Side-chain swaps in a minibinder against an Acidimicrobiales DUF3303 domain-containing protein

Target sequence: MRRPSHAKTGGFIMIVCTTWKARPLSPEQTNRMMEVWAKTEAREAEDPSSERLCWYIAADGGSGITISRFDGSDAAVAAGLEISLALSEFIELESKIVLDMDAAMPAITAAIGYL

Starting binder, 69 residues: GRLEEILEEALEVAARLFPEDSEEFAEIARKLFEPRLKSPGNSEKRLREDIGFFFWMYARYLRSAREER

Predicted complex (target, then binder):
Amino acid sequence: MRRPSHAKTGGFIMIVCTTWKARPLSPEQTNRMMEVWAKTEAREAEDPSSERLCWYIAADGGSGITISRFDGSDAAVAAGLEISLALSEFIELESKIVLDMDAAMPAITAAIGYL
Amino acid sequence: GRLEEILEEALEVAARLFPEDSEEFAEIARKLFEPRLKSPGNSEKRLREDIGFFFWMYARYLRSAREER
């Protein structure tokens, strides 16, 4: 039985893969990171349009990967930037918008046809 | 409820892992997590992940503080 295709009646569903890596920090900086992180977490908990899908910590204990789903609005993108800027003093962050392969195939097919 | 129990268990773990620092750990953890225990966006999974990350940050804080002495 085929799974029915996902029907979209509104905004775009956006999946973001973020790699994070702790910077070397003094005890004072680490304490400030904990305070800032608490505020970013409170902000994310208030956002019903976001969902953390997975959180992995690297085996070396200094970095990790978080994958989250957002509604893809300008507001969601701006909120992501706000949080990234707030944490950037403490954590190296690199975020990429990703697609599952089914969602990517039309663009891949079109790209093959460029000549 | 269940989320409060999860936080309470974490504080008991911290008391065993960081006996000399457990009061500080608990003070910070309550400030971070108690306001969010009743948030409609919170869940057991999310809370356990957040507590795990807080443990990781606090351990790094302690190591850094001891190296400065």

The site on the DUF3303 protein ran along a helical stretch from P27 to E46, carrying M34, W37 and the acidic E35, E41 and E44. Strands contributed W20, R52 and W55. All structures and binding effects described here were predicted, and none was measured. Each mutant was made from the best binder so far, called the reference, and compared with it. Swaps always name binder residues.

The first mutant, D50W/F53D, altered helix 3 of the starting binder, which had no reliable placement on the target and thus no assignable contacts. The predicted effect on binding was a reduction. The mutant could not be placed either, so contacts offered no explanation, and the start remained the reference.

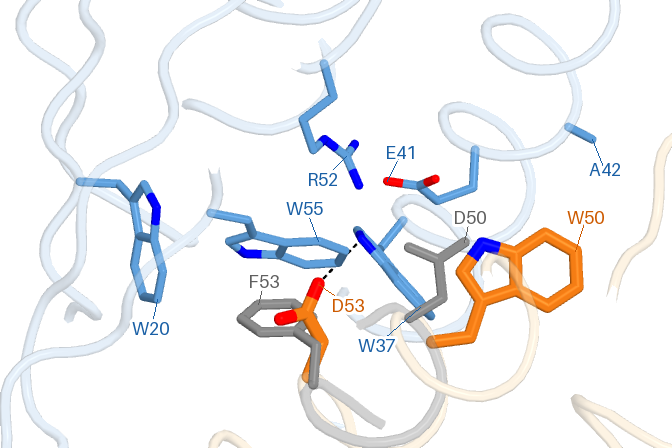
D50W/F53D near target W20, W37, E41, R52 and W55, with old side chains gray, new ones orange and target residues blue. Throughout, dashed lines are the polar contacts of just the one model drawn; the text follows the consensus of the predictions, so the two can differ.

R36I replaced an arginine in helix 2 that likewise had no assignable partners. Binding rose, per the model, and this mutant became the reference. The binder now took a defined position, with I36 against target W37, A38, E41 and A42. A compact hydrophobic side chain probably suited this largely nonpolar patch better than a long, charged one.

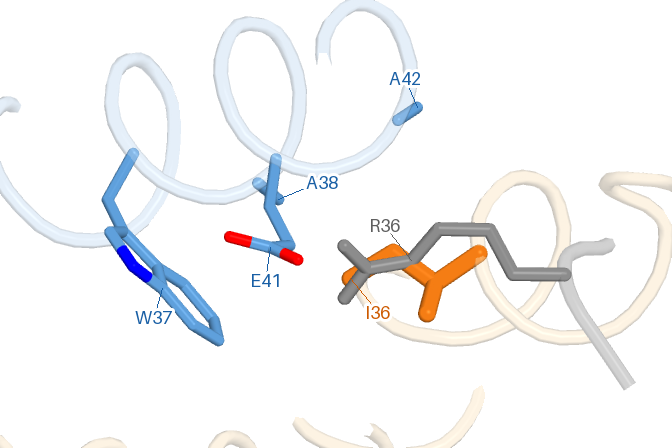
R36I beside target W37, A38, E41 and A42.

F53D/S64H changed two helix 3 residues: F53, which lay against target W20, W37 and W55, and S64, which met target P27. Per the model, the pair severely impaired recognition, and it was discarded. The binder no longer had a dependable placement. Burying a carboxylate among three tryptophans would be costly, although the histidine may also have contributed.

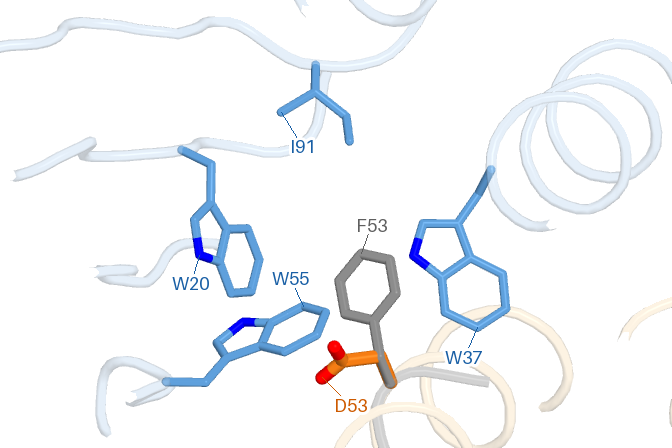
F53D, with the mutant laid onto the earlier pose, among target W20, W37, W55 and I91.

In Y58F/Y61N, also in helix 3, the original Y58 only grazed target M34, whereas Y61 covered target P27, T30, N31 and M34. The model suggested lower affinity, and the reference stood. F58 still grazed target M34. N61 kept target P27 and T30 and hydrogen-bonded to N31 but no longer reached M34, while binder I36 and W56 lost some packing.

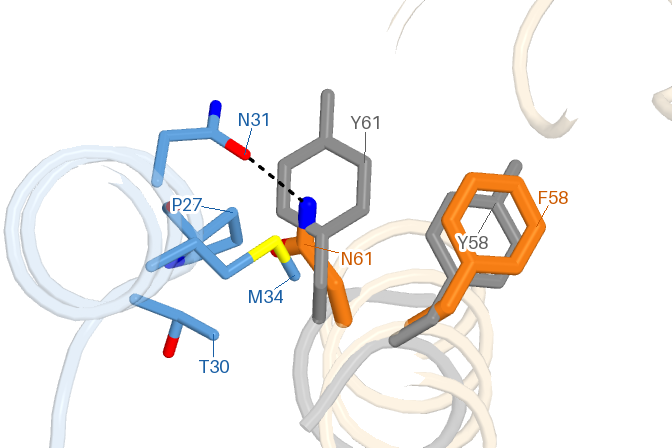
Y58F/Y61N with target P27, T30, N31 and M34.

Y61N was then made alone, removing the same broadly packed ring. It rendered the binder less potent in the prediction and was not kept. N61 again bonded to target N31 and missed M34, and binder I36 and A65 lost target W37 and P27, respectively. This swap was thus sufficient for a decline, probably because a small amide's hydrogen bond could not replace the ring's packing.

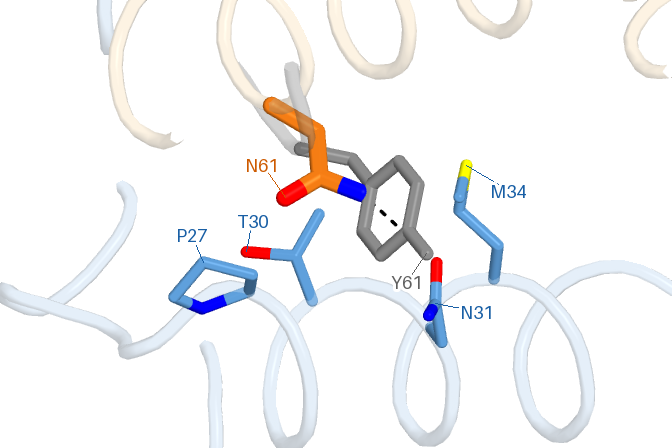
Y61N alone with target P27, T30, N31 and M34.

I36M/A65W changed the isoleucine lying on target W37, A38, E41 and A42, and a helix 3 alanine touching target P27. The computed effect on binding was about neutral, and the reference was retained. M36 kept all those partners but A42, W65 still met the proline, and other contacts shifted in both directions. Both hydrophobic replacements seemed tolerated, though opposing effects could have cancelled.

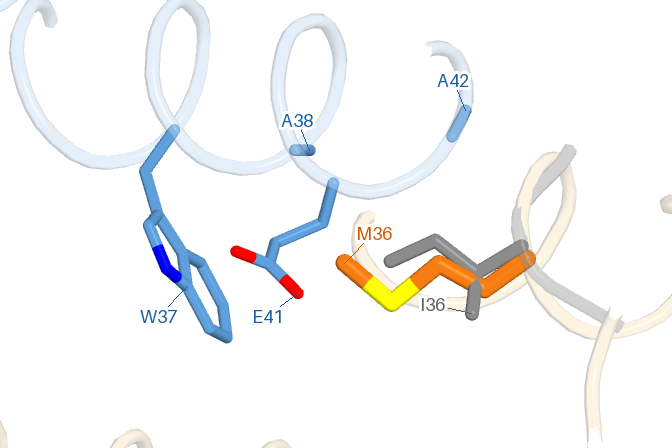
I36M beside target W37, A38, E41 and A42.

E49F removed a helix 3 glutamate that formed a salt bridge with target R52 and rested on W55. Modelled binding dropped, and the swap was set aside. F49 touched both target residues but could not pair with the arginine's charge, and binder R46 lost its backbone hydrogen bond and packing with that arginine. New contacts elsewhere apparently did not compensate.

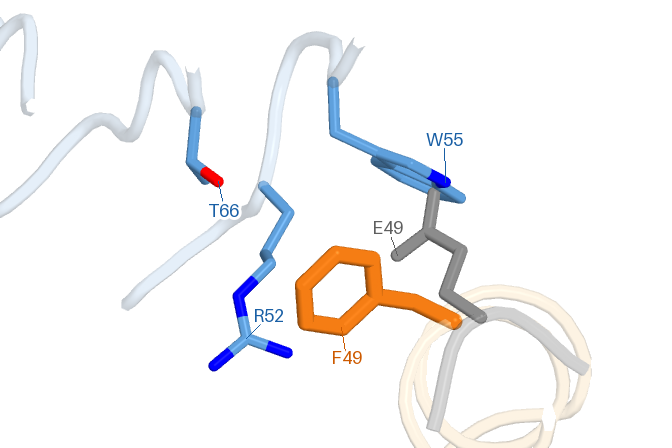
E49F with target R52, W55 and T66.

R46E/E68I altered two charges in helix 3. R46 had formed salt bridges with target E41 and E44 and lain against E44, A45 and R52; binder E68 had touched target P27, near the like-charged E28. Per the model, the pair impaired recognition, so the reference stayed. The new glutamate made backbone-mediated hydrogen bonds with target R52 but no salt bridges, while I68 kept the proline contact. Placing an acid near two target acids was the likelier cause.

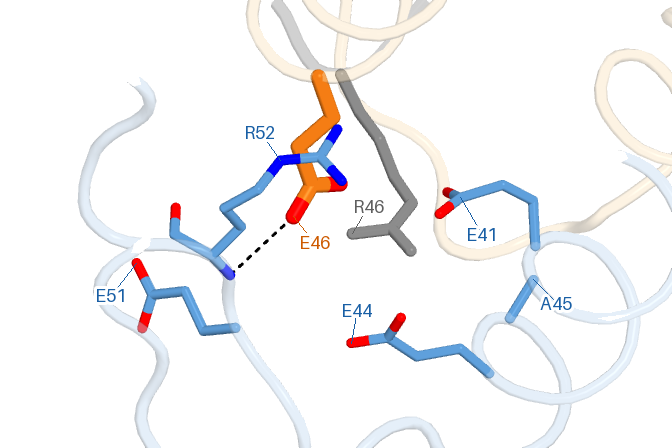
R46E with target E41, E44, A45 and R52.

N42F/D50T replaced a loop asparagine that brushed target A45 and a helix 3 aspartate that met target W37 and E41 and paired with R52. The model suggested lower affinity than before, and neither swap was kept. No trustworthy placement emerged. Loss of the aspartate's salt bridge was a plausible reason, but it could not be separated from the added bulk in the loop.

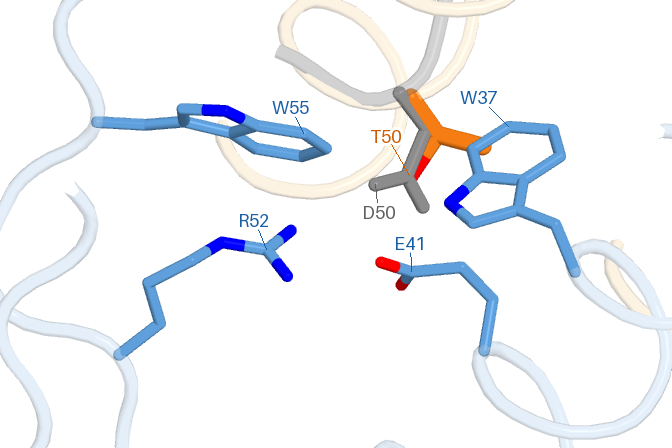
D50T near target W37, E41, R52 and W55.

K31R/G41R changed a helix 2 lysine, salt-bridged to target E35, and a loop glycine that scarcely reached target A45. The pair made the binder more potent in the prediction and was carried forward. R31 preserved the bridge, while R41 lay along target A45, E46, D47 and P48 and hydrogen-bonded to the D47 backbone. Binder Y58 also settled onto target M34. Wider coverage of an acidic stretch may explain the gain, though neither swap was tested alone.

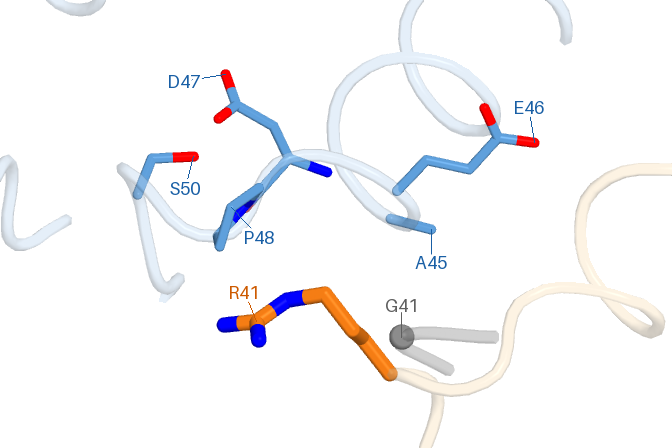
G41R beside target A45, E46, D47 and P48.

I36Y/F54I exchanged the helix 2 isoleucine, then on target W37, E41 and A42, and a helix 3 phenylalanine on target M34. The predicted effect was a large reduction in binding, and the pair was dropped. Y36 hydrogen-bonded to the backbone of target A38 but left W37, while I54 touched target M34 and W37. Binder P35, S39 and R41 lost packing, suggesting that tyrosine fitted the patch poorly, although F54I may have shared the cost.

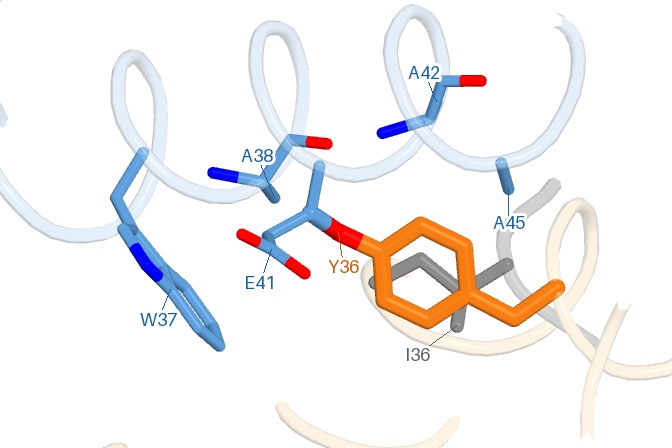
I36Y with target W37, A38, E41, A42 and A45.

S39A/S64A removed two hydroxyls. S39, in the loop, touched target A45 and hydrogen-bonded to its backbone; S64 bonded to the backbone of target L25 and touched P27. Binding rose, per the model, giving a new reference. The alanines kept the packing without those bonds. Binder P40 gained target E46, and R41 traded its contacts with target E46 and D47 for a backbone-to-backbone bond with A45. The serine bonds may have done little to repay the cost of shedding water, and alanine also favors a helix at position 64.

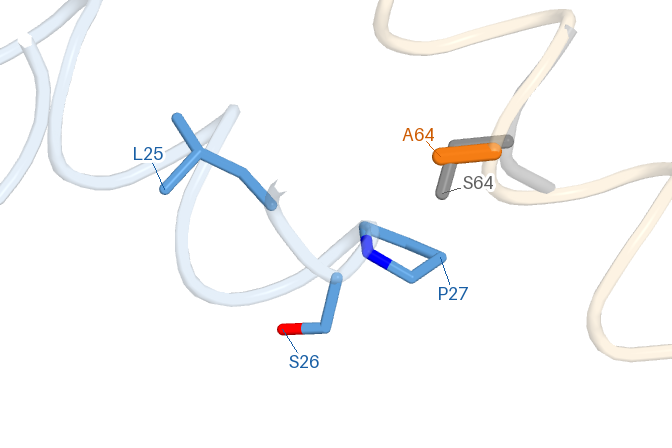
S64A beside target L25, S26 and P27.

F33L/R60K changed a helix 2 ring resting on target W37 and a helix 3 arginine in faint contact with target A22, R23 and T30. Per the model, recognition suffered, and the reference was unchanged. L33 still met target W37 and K60 met target A22, but binder P35 and I36 lost target A42 and A38, respectively. The smaller leucine may have altered how helix 2 was seated.

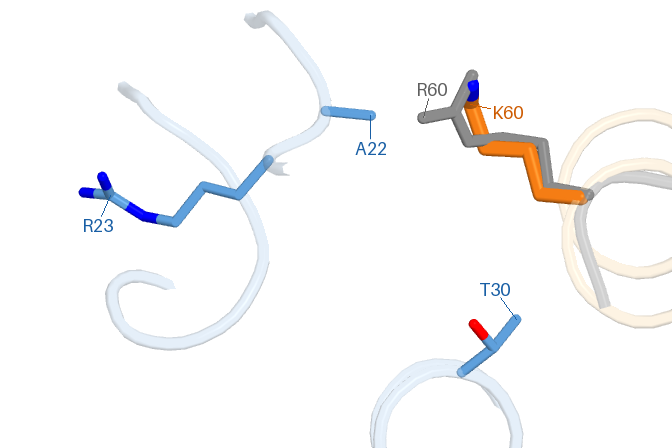
R60K with target A22, R23 and T30.

R31F/R46K replaced two arginines, the first paired with target E35 and the second with target E41 and E44. The model suggested far lower affinity, and the mutant was rejected. F31 found no lasting partner, K46 only skimmed target R52, and I36 slipped off target W37. The lost salt bridges probably mattered; lysine kept the charge at position 46 but did not reproduce arginine's contacts here.

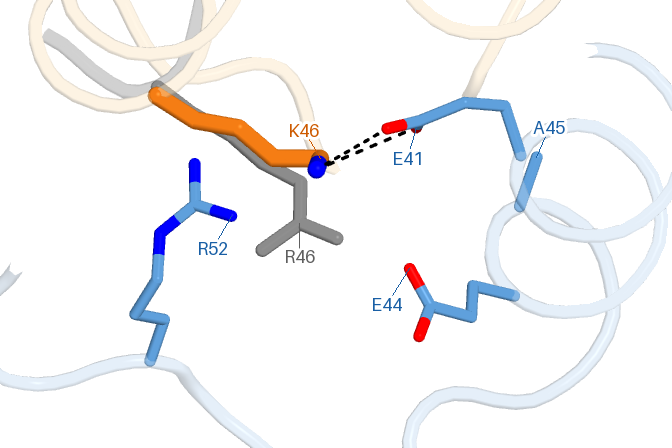
R46K with target E41, E44, A45 and R52.

R46Y/M57F changed the same bridging helix 3 arginine and a methionine nestled against target M33, M34 and W37. The pair rendered the binder much less potent in the prediction and was not adopted. Y46 contacted target R52 but formed no salt bridges. F57 kept the methionine's partners, yet binder F33 and I36 both lost target W37. Missing charge pairs, crowding by the new phenylalanine, or both could have been responsible.

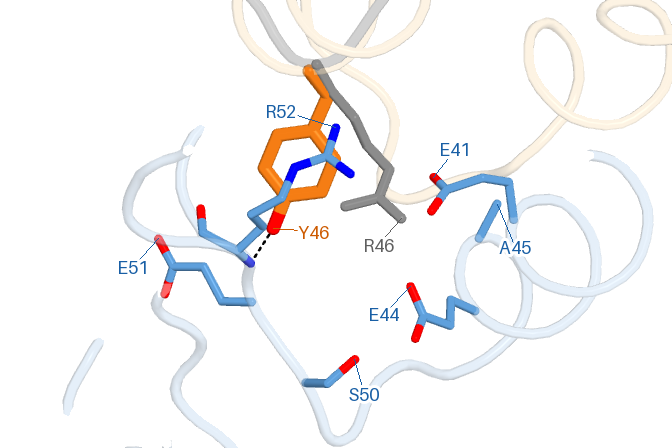
R46Y with target E41, E44, A45 and R52.

G1S/N42M altered the N-terminal residue and the loop asparagine, neither of which held a steady target contact in the reference. The computed effect on binding was an improvement, and both swaps were carried forward. S1 remained without a partner, M42 only brushed target E41 and A45, and binder R41 lost its backbone bond to target A45. These contacts did not explain the gain.

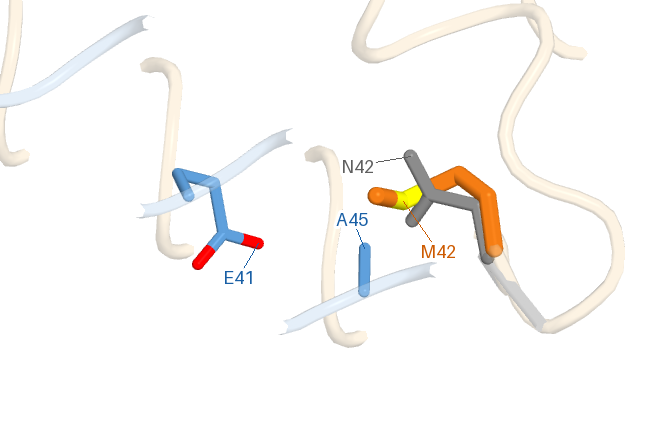
N42M near target E41 and A45.

R31K/P35A changed the helix 2 arginine paired with target E35 and a proline resting on target A42. Modelled binding dropped sharply, and the reference stood. K31 hydrogen-bonded to target N31 instead, A35 lightly met target W37 and A38, and binder L32 lost target M34, E35 and A38. Because lysine had formed the salt bridge in earlier designs, a shift of helix 2 on losing the proline seemed plausible, though unproven.

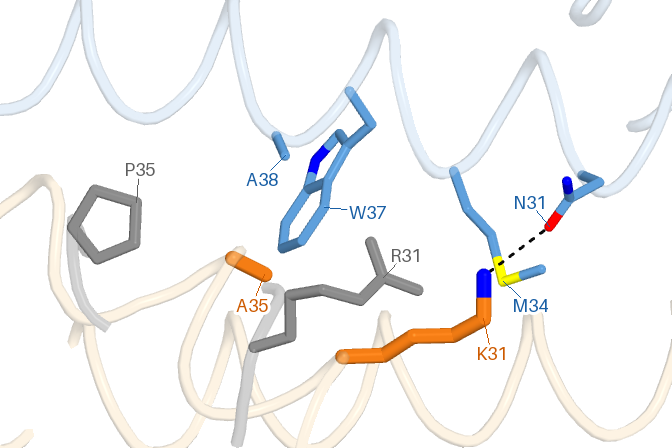
R31K/P35A, with the old binder laid onto the new pose, near target N31, M34, W37 and A38.

A65K lengthened the helix 3 alanine that touched target P27. Per the model, recognition was essentially unchanged, and the swap was not retained. K65 still met the proline, and binder K45 gained a hydrogen bond to the backbone of target L53. Together with the earlier tryptophan, this suggested that position 65 had room for varied side chains.

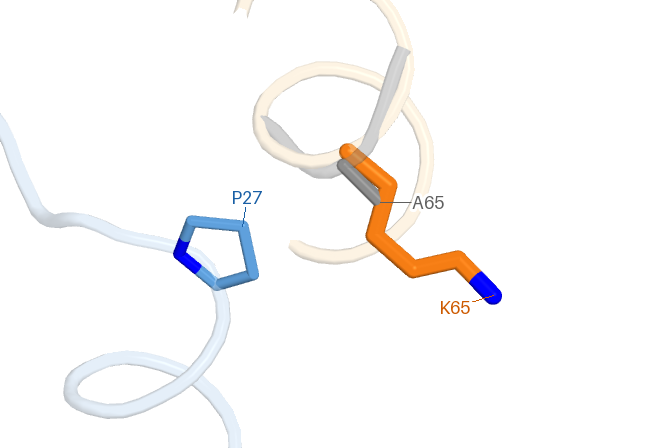
A65K beside target P27.

A39T/M42L changed two loop residues, the alanine lying on target A45 and E46 and the methionine skimming target E41 and A45. The model left affinity about where it was, and the reference was kept. T39 added target A42 and L42 only grazed target A45, while binder P35 and R41 lost target A42 and P48, respectively. The gains and losses may have balanced.

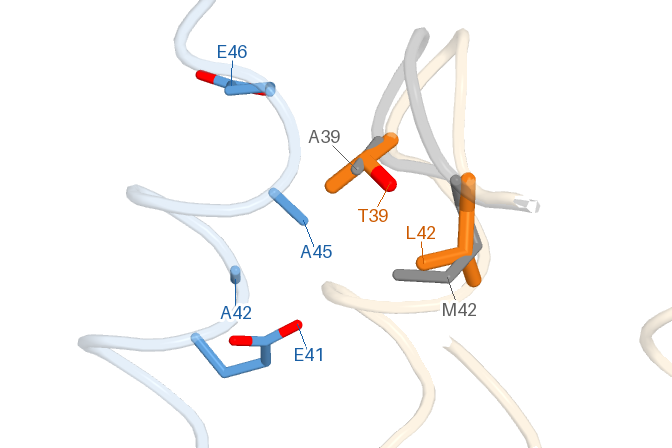
A39T/M42L with target E41, A42, A45 and E46.

The best design overall carried G1S/K31R/R36I/S39A/G41R/N42M/S64A. It had a confidently modelled interface and was predicted to bind far better than the start.

Final binder: SRLEEILEEALEVAARLFPEDSEEFAEIARRLFEPILKAPRMSEKRLREDIGFFFWMYARYLRAAREER

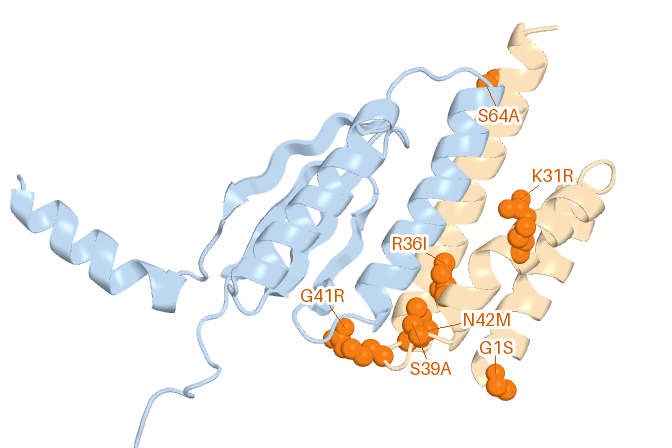
The final complex, with the target pale blue, the binder pale orange and side chains that differ from the start as orange spheres.

Overall, the predictions favored a hydrophobic interface flanked by charge pairs. In helix 2, binder position 36 called for an aliphatic side chain against target W37, A38, E41 and A42, and isoleucine there was the only gain traced to a single swap. Binder L32, F33 and P35 packed alongside it. In helix 3, F53 and W56 supplied aromatic packing around target W20, F54 and M57 covered target M34, and the ring of Y61 reached from target P27 to M34. The favored charges were R31 facing target E35, R46 facing target E41, and the acids E49 and D50 facing target R52. Alanines at binder positions 39 and 64, arginine at 41 and methionine at 42 were also favored, though each arrived with another swap, and position 65 was permissive.

The predictions argued against arginine at binder position 36, trading the acid at 49 for a ring, and shrinking Y61 to a small polar residue. On the less certain evidence of paired swaps, they also disfavored tyrosine at 36, an acid at 53, and the replacements tried for F33, P35, R46 and D50.